# Designing a minibinder against a phage ABA sandwich domain

This site asks one small protein to cover aromatic side chains, accommodate positively charged arginines and satisfy the exposed backbone of several loops. It belongs to a phage ABA sandwich domain-containing protein from Bacillaceae, and the binder is an 80-residue minibinder. All structures and binding effects described here are computed predictions, with no laboratory measurement behind them.

Target sequence: MDYREVLARRVMGWRLQSAGKWFDSQEKRIIQGFDPSKNPEQADMLVQQLETFGFRYRQSGTYTVCFENEFHKICESGSSREEAITNAAYALAENEPVPSEWF

Starting binder sequence: MSKRERVLSQVRAVLREWGEDDPDDVLVIIYPKSPDEVELIINIPGRTYAAIIPRIALRGGNVAEALREARRRGEYRLIN

Folding the sequences together gives this model.
Amino acid sequence: MDYREVLARRVMGWRLQSAGKWFDSQEKRIIQGFDPSKNPEQADMLVQQLETFGFRYRQSGTYTVCFENEFHKICESGSSREEAITNAAYALAENEPVPSEWF
Amino acid sequence: MSKRERVLSQVRAVLREWGEDDPDDVLVIIYPKSPDEVELIINIPGRTYAAIIPRIALRGGNVAEALREARRRGEYRLIN
Repeated sequence: MDYREVLARRVMGWRLQSAGKWFDSQEKRIIQGFDPSKNPEQADMLVQQLETFGFRYRQSGTYTVCFENEFHKICESGSSREEAITNAAYALAENEPVPSEWF
Repeated sequence: MSKRERVLSQVRAVLREWGEDDPDDVLVIIYPKSPDEVELIINIPGRTYAAIIPRIALRGGNVAEALREARRRGEYRLIN
């Protein structure tokens, strides 16, 4: 599955309506074209969504982005802020391992 | 298989049992709630749920039964 589809489905909770067209039932809007690694506004959508899930957005160094809370920390880098955000959100959406002390 | 993958698999199984669309598109986030309980944020297309289950359910591998019990107790709820 394409990483843009993973982010749209798993992070944003959108449904594919037709090729390149997503429906956001929470905000009752249509998103035409989702490519957050190349679109700052769409990268910010990922940040806002993860913040509603309880993550804190942090930027560390040049284009290193972390999403963290008391118990999870996912950090990724990219060649731009948008790419770093996208990489970190994708790593989280792929269900990065949690520390074994949680189990 | 990792412990996270076991938890995810059990969540997907329960979502499928309950008739949710696209249970494989689930994102699960786990928070400690207290020494004995955790909270799960369960996000699927169009719906976000919060569930409180015993921490031992994660260790015992019976997350599916814990979710069924949470639902019966009113501790599995839509939050969007």

At the start, the binder's first strand runs across target F53, F55 and F71. Its first helix lies by target N95 and F103, while binder D21 and D25 pair with target R15 and R9. Each mutant is made from, and compared with, the best design so far.

## 1. L27M/R59M

L27M/R59M is predicted to bind worse, and the starting design stays. Binder L27, on the first strand, rests against target R10, F53 and L92, and binder R59, on the second helix, lies against target F103. Methionine is more flexible than leucine and lacks arginine's charge. The mutant cannot be placed reliably on the target, so its contacts are unknown and either replacement could be responsible.

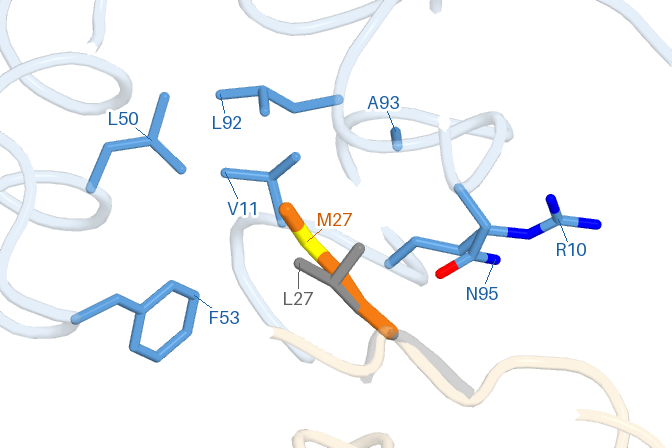
L27M near target R10, F53 and L92, with the old side chain gray, the new one orange and target residues blue. Throughout, dashed lines are the polar contacts of just the one model drawn; the text counts only contacts that most of the models share.

## 2. P32L/I44M

P32L/I44M is predicted to be neutral and is not kept. On the first strand, binder P32 touches target F71 and W102, whereas leucine retains only F71. Binder position 44 just grazes target G13 with either side chain. Elsewhere, binder I30 and V38 meet target F71, and binder D25 adds a salt bridge to target R10, perhaps offsetting the loss.

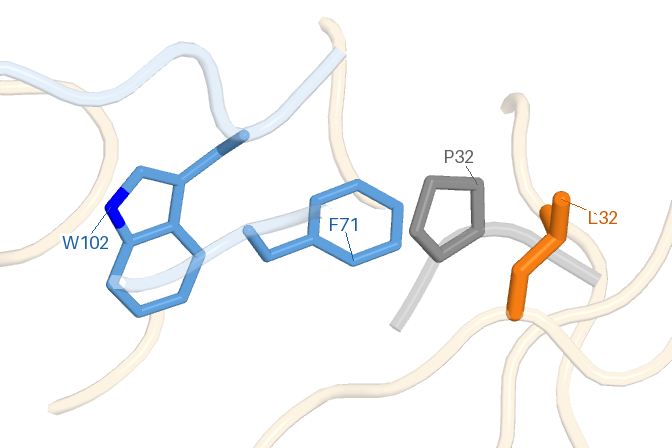
P32L beside target F71 and W102.

## 3. N43P/P45I

Predicted binding is weaker with N43P/P45I, which is dropped. Binder N43, on the second strand, hydrogen-bonds to the backbone of target R10 and touches target F53. Binder P45, in the following loop, only skims the surface around target G13. No dependable complex emerges. Proline cannot donate asparagine's hydrogen bond and tends to disrupt strands, making N43P a plausible but unconfirmed cause.

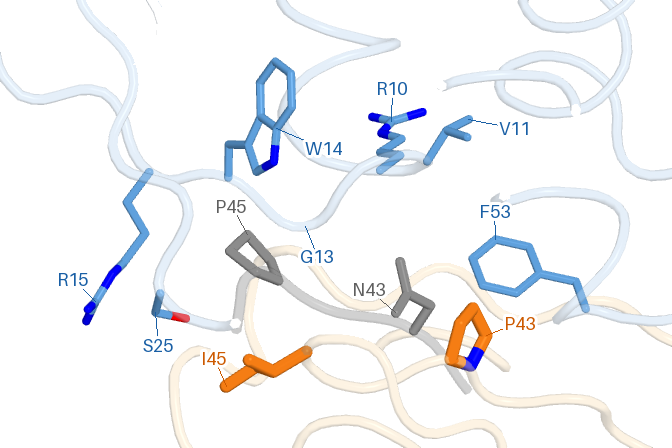
N43P and P45I with target R10, G13, R15 and F53.

## 4. D21N/P45R

D21N/P45R is predicted to be harmless but brings no gain, so it is set aside. Neutralizing binder loop residue D21 removes its salt bridge with target R15, and the new binder R45 lies against that same arginine, putting like charges together. Both changes look unfavorable, but binder D25 now pairs with target R15 and binder D22 also touches it. The acidic loop seems to have spare partners.

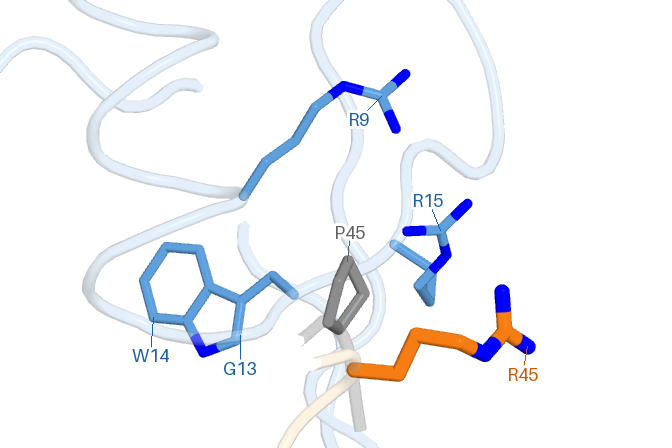
P45R near target R9, G13, W14 and R15.

## 5. R4E/L27I

The R4E/L27I mutant is predicted to bind worse and is discarded. Binder R4, on the first helix, hydrogen-bonds to target N95 and the backbone of target N95 and E96. Glutamate would bring a negative charge near that acidic residue, while isoleucine moves the branch point of the binder side chain facing target R10, F53 and L92. The mutant's position is too uncertain to separate these effects.

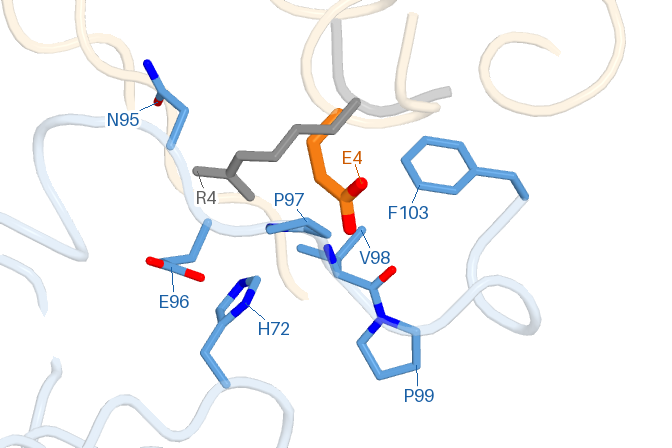
R4E, laid onto the earlier design's pose, near target N95, E96 and P97.

## 6. D24Y/P45Y

D24Y/P45Y leaves predicted binding about the same and is not adopted. Binder loop position 24 hardly reaches target R10 as either aspartate or tyrosine. Binder Y45 settles against target R15, a reasonable partner for an aromatic ring, but the salt bridge from binder D21 to that arginine disappears. Binder V28 gains a backbone hydrogen bond to target E96. The exchanges appear to balance.

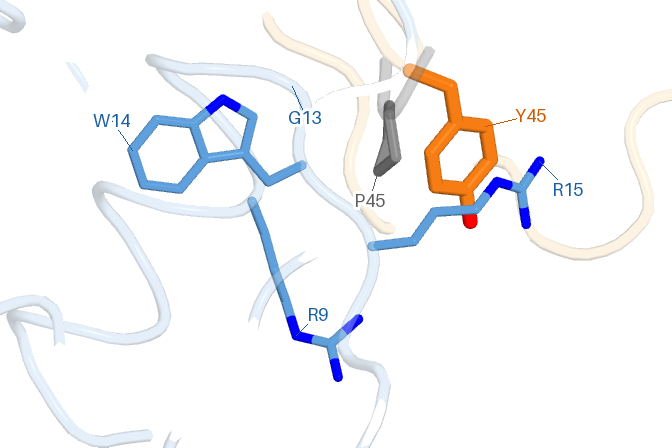
P45Y alongside target R9, G13, W14 and R15.

## 7. V26D/L27D

V26D/L27D is predicted to be neutral, and the best design so far is unchanged. Binder V26 has little contact, but D26 forms salt bridges with target R9 and R10. Binder D27 abandons leucine's contacts with target R10, F53 and L92 to pair with target R9 and R15. The whole binder shifts, and its R4 no longer rests on target N95 and E96. The arginines apparently support a different arrangement that trades nonpolar contact for charge pairing.

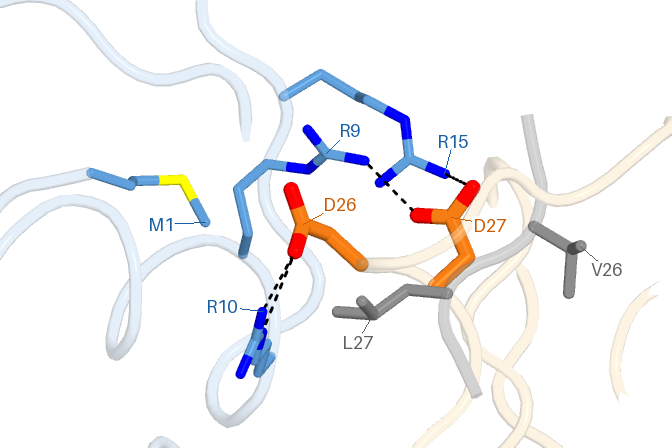
V26D and L27D with target M1, R9, R10 and R15, the old binder laid onto the new pose.

## 8. I41L

On its own, I41L is predicted to be harmless, with no advantage, and is not retained. Binder I41, on the second strand, is at the edge of contact with target F53. Leucine, branching farther from the backbone, reaches the ring properly, while binder Y31 loses its contact with target N69. Either aliphatic shape seems acceptable here.

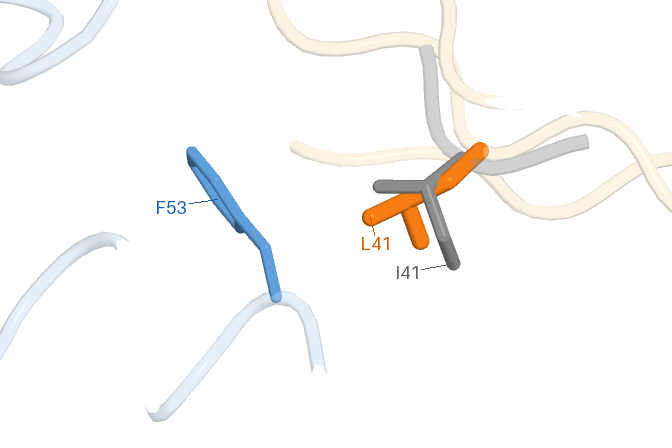
I41L next to target F53.

## 9. L58T

Predicted binding is essentially unchanged by L58T, so leucine stays. Binder L58, on the second helix, lies against target F103. Threonine preserves that contact and adds a hydrogen bond to the backbone of target W102. The bond may only repay the smaller nonpolar surface and the cost of taking a hydroxyl out of water.

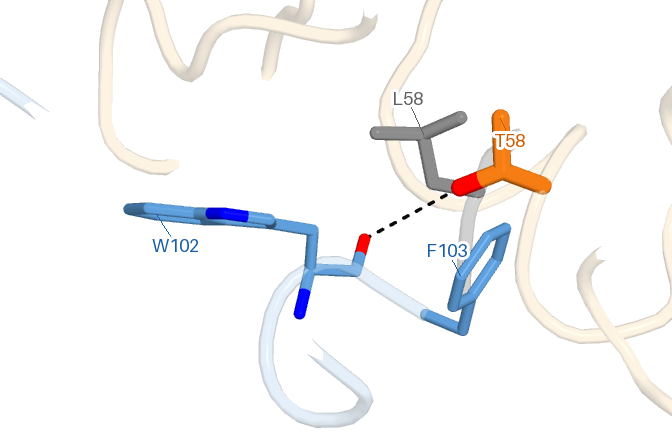
L58T with target W102 and F103.

## 10. L27M/I30A

L27M/I30A is predicted to be deleterious and is rejected. Besides altering the binder leucine facing target R10, F53 and L92, it shortens binder I30, whose backbone hydrogen-bonds to target H72. Alanine could still make that bond but supports a strand less well. The prediction does not settle on a binding position. Both mutants containing L27M behave this way, which casts suspicion on methionine, although it is never tested alone.

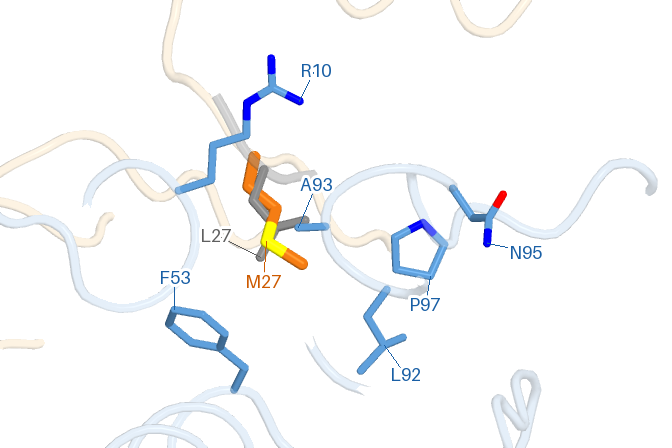
L27M among target R10, F53, L92 and N95.

## 11. I41R

I41R is predicted to be harmful and is not carried forward. Binder I41 only brushes target F53, yet with arginine there no trustworthy complex is obtained. Since leucine is tolerated, the likely problem is a long, charged side chain in a nonpolar setting, whether at the interface or within the binder's own fold.

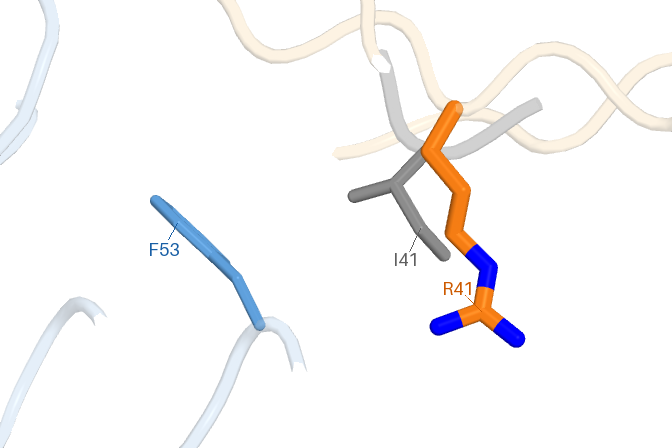
I41R near target F53.

## 12. I29F

With I29F, predicted binding is weaker, so isoleucine remains. Binder I29, in the middle of the first strand, nestles against target F53 and F55. Another aromatic ring might seem a natural partner, but the mutant has no well-defined placement. The space probably suits a compact, branched side chain better than a broad, rigid one.

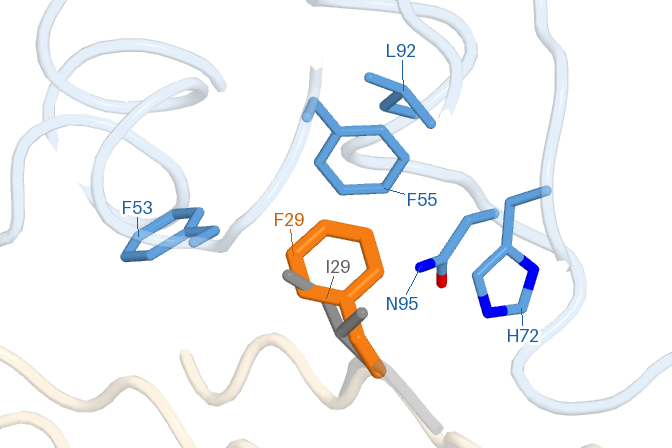
I29F with target F53, F55, H72 and L92.

## 13. V7R/I42L

V7R/I42L is predicted to bind far better and becomes the best design so far. Binder V7, on the first helix, touches target F103, whereas arginine lies along target W102 and hydrogen-bonds to its backbone. Binder position 42, on the second strand, has no consistent target contact before or after.

Binder D25 gains a salt bridge with target R10, and binder V26 a backbone hydrogen bond to target N95. Meanwhile binder L27 leaves target F53, and binder L58 leaves target F103. Arginine's reach to exposed backbone is an attractive explanation, but I42L could contribute by adjusting the fold.

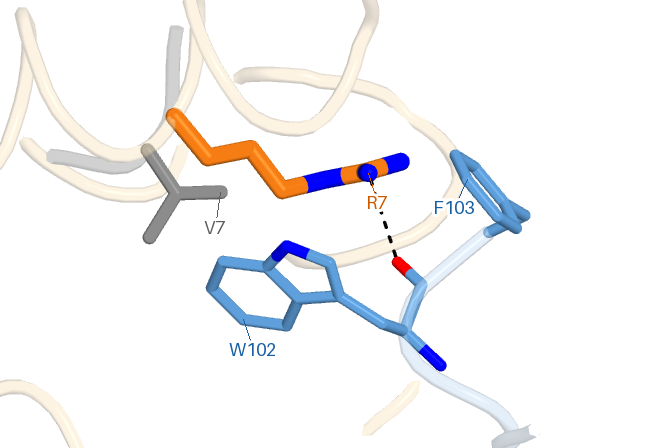
V7R beside target W102 and F103.

## 14. R4A

R4A is predicted to be beneficial and joins V7R/I42L in the best design so far. By now binder R4 has lost its original hydrogen bonds and only skirts target E94, N95, E96 and F103. Alanine fits against target P97. Binder R7 moves from target W102 to the backbone of target V98, and binder I30 and L58 gain contact with target F103. Removing a long, underused side chain may let the helix sit more snugly.

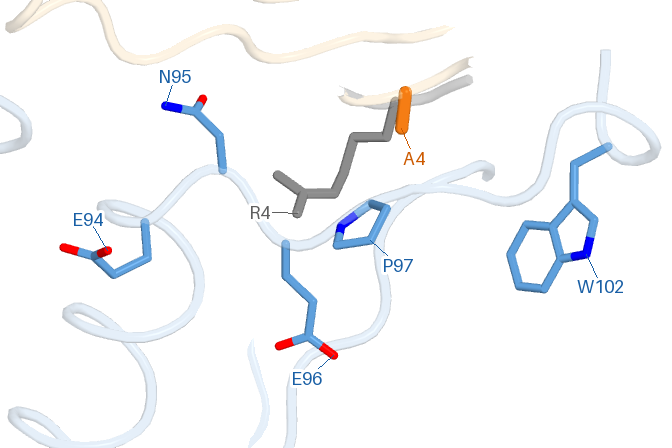
R4A near target E94, N95, E96 and P97.

## 15. I41L/N80H

Predicted binding is stronger with I41L/N80H, and both replacements enter the best design so far. Binder position 41 touches target F53 before and after, just as the binder's last residue, 80, stays against target Q26. Binder D24 gains a backbone hydrogen bond to target R10, and binder Y31 now leans on target F53. The earlier neutral prediction for I41L might point to histidine, but the background has changed, so neither can take sole credit.

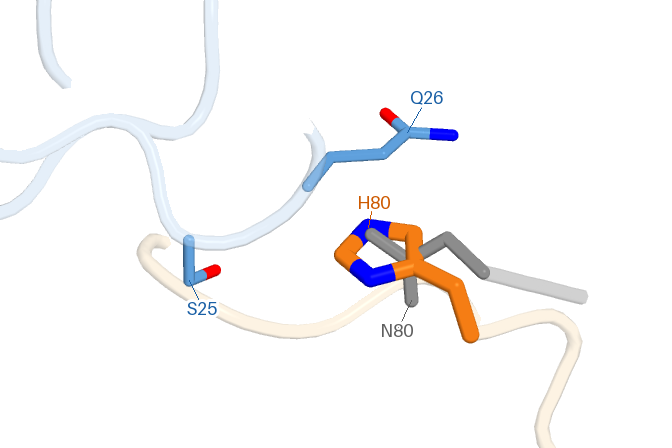
N80H next to target S25 and Q26.

## 16. R7P/Y31Q

R7P/Y31Q is predicted to bind worse and is left behind. Binder R7 hydrogen-bonds to target S100 and the backbone of target V98; proline does neither and scarcely reaches target F103. Binder Q31 keeps tyrosine's hydrogen bond to the backbone of target F53 but loses the packing against that residue. Binder A4 and L8 also part from target P97 and N95, consistent with proline disturbing the first helix, though both replacements may cost something.

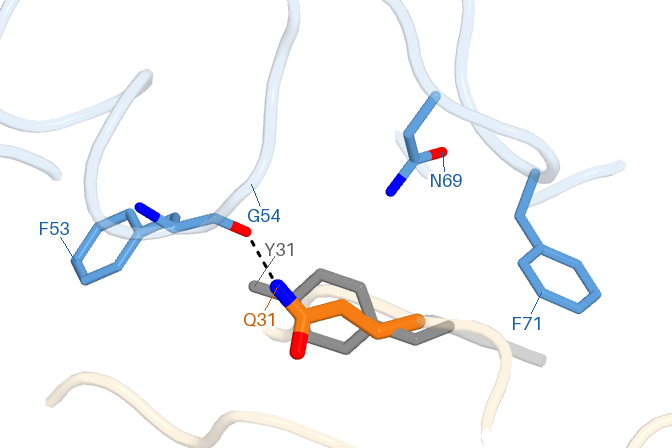
Y31Q with target F53, G54, N69 and F71.

## 17. D24E/R55H

D24E/R55H is predicted to be strongly deleterious and is not kept. Binder E24 preserves the backbone hydrogen bond to target R10. On the second helix, binder R55 makes only glancing contact with target F71 and F103, and histidine with F71 alone. These small local differences do not explain so large a drop. Farther away, binder A4 loses target P97 and binder R7 loses its bonds to target V98 and S100, suggesting an indirect effect on the first helix.

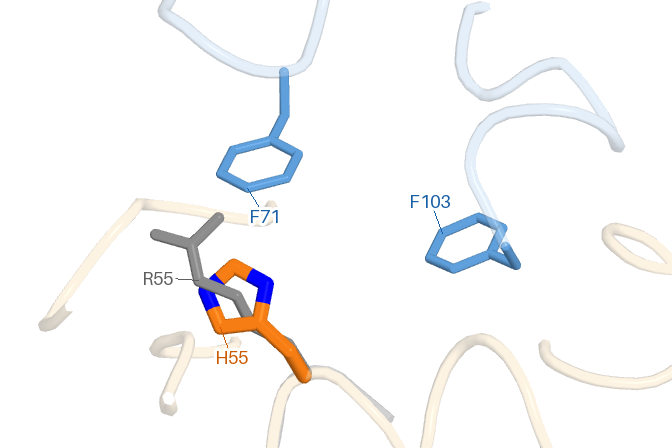
R55H near target F71 and F103.

## 18. K3I/I29L

The K3I/I29L mutant is predicted to bind much worse, and the best design so far stands. Binder K3, on the first helix, is marginally near target S100, while isoleucine rests on target F103. Binder L29 keeps target F53 and F55 and adds L92. However, hydrogen bonds from binder R7 to target S100 and from the binder I30 backbone to target N69 vanish, as does the contact of binder L27 with target V11. The added nonpolar contacts may displace their neighbors, but neither replacement is isolated.

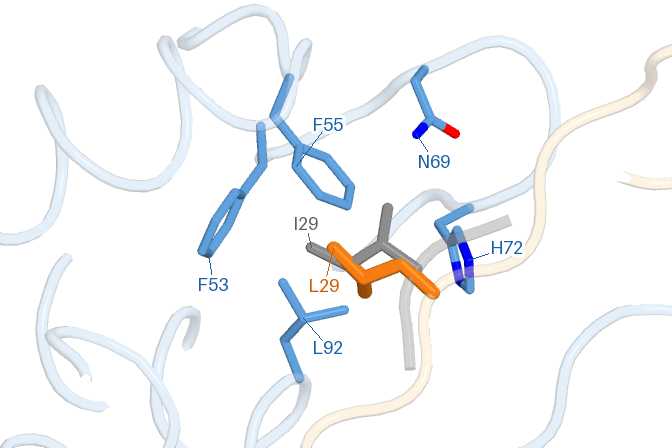
I29L among target F53, F55, N69 and L92.

## The resulting design and what the target wants

The overall best design is mutant 15, carrying R4A/V7R/I41L/I42L/N80H. It is predicted to bind far better than the start, with a confidently modelled interface.

Final binder sequence: MSKAERRLSQVRAVLREWGEDDPDDVLVIIYPKSPDEVELLLNIPGRTYAAIIPRIALRGGNVAEALREARRRGEYRLIH

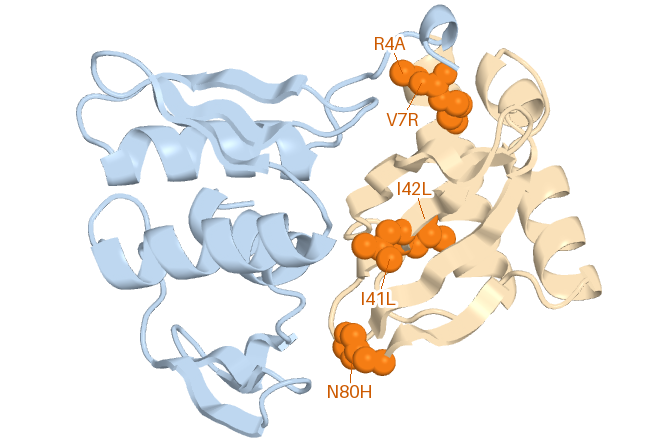
The whole final complex, with the target pale blue, the binder pale orange and side chains that differ from the start as orange spheres.

The predictions favor a first strand that combines nonpolar packing with backbone hydrogen bonds. Binder L27 faces target R10, V11 and L92, binder I29 meets target F53 and F55, and the backbones of binder V28 and I30 bond to target N95, N69 and H72. Binder Y31, L41 and N43 gather around target F53, with N43 also bonding to the backbone of target R10 and V11. Binder P32 and V38 cover target F71, and binder L58 and R59 cover target F103.

On the first helix, the favored combination is a small residue at binder position 4 against target P97 and a long hydrogen-bond donor at position 7 reaching target V98 and S100. Acidic loop residues, here binder D22 and D25, suit target R9, R10 and R15, although adding more brings no predicted gain. Binder positions 45 and 58 tolerate some variety.

The clearest things to avoid are arginine at binder position 41 and phenylalanine at 29. Paired replacements also argue, less directly, against methionine at 27, proline at 7 or 43, and the combinations R4E/L27I, D24E/R55H and K3I/I29L. Above all, the predictions favor keeping the strand and first helix seated together, since a new contact can come with losses elsewhere.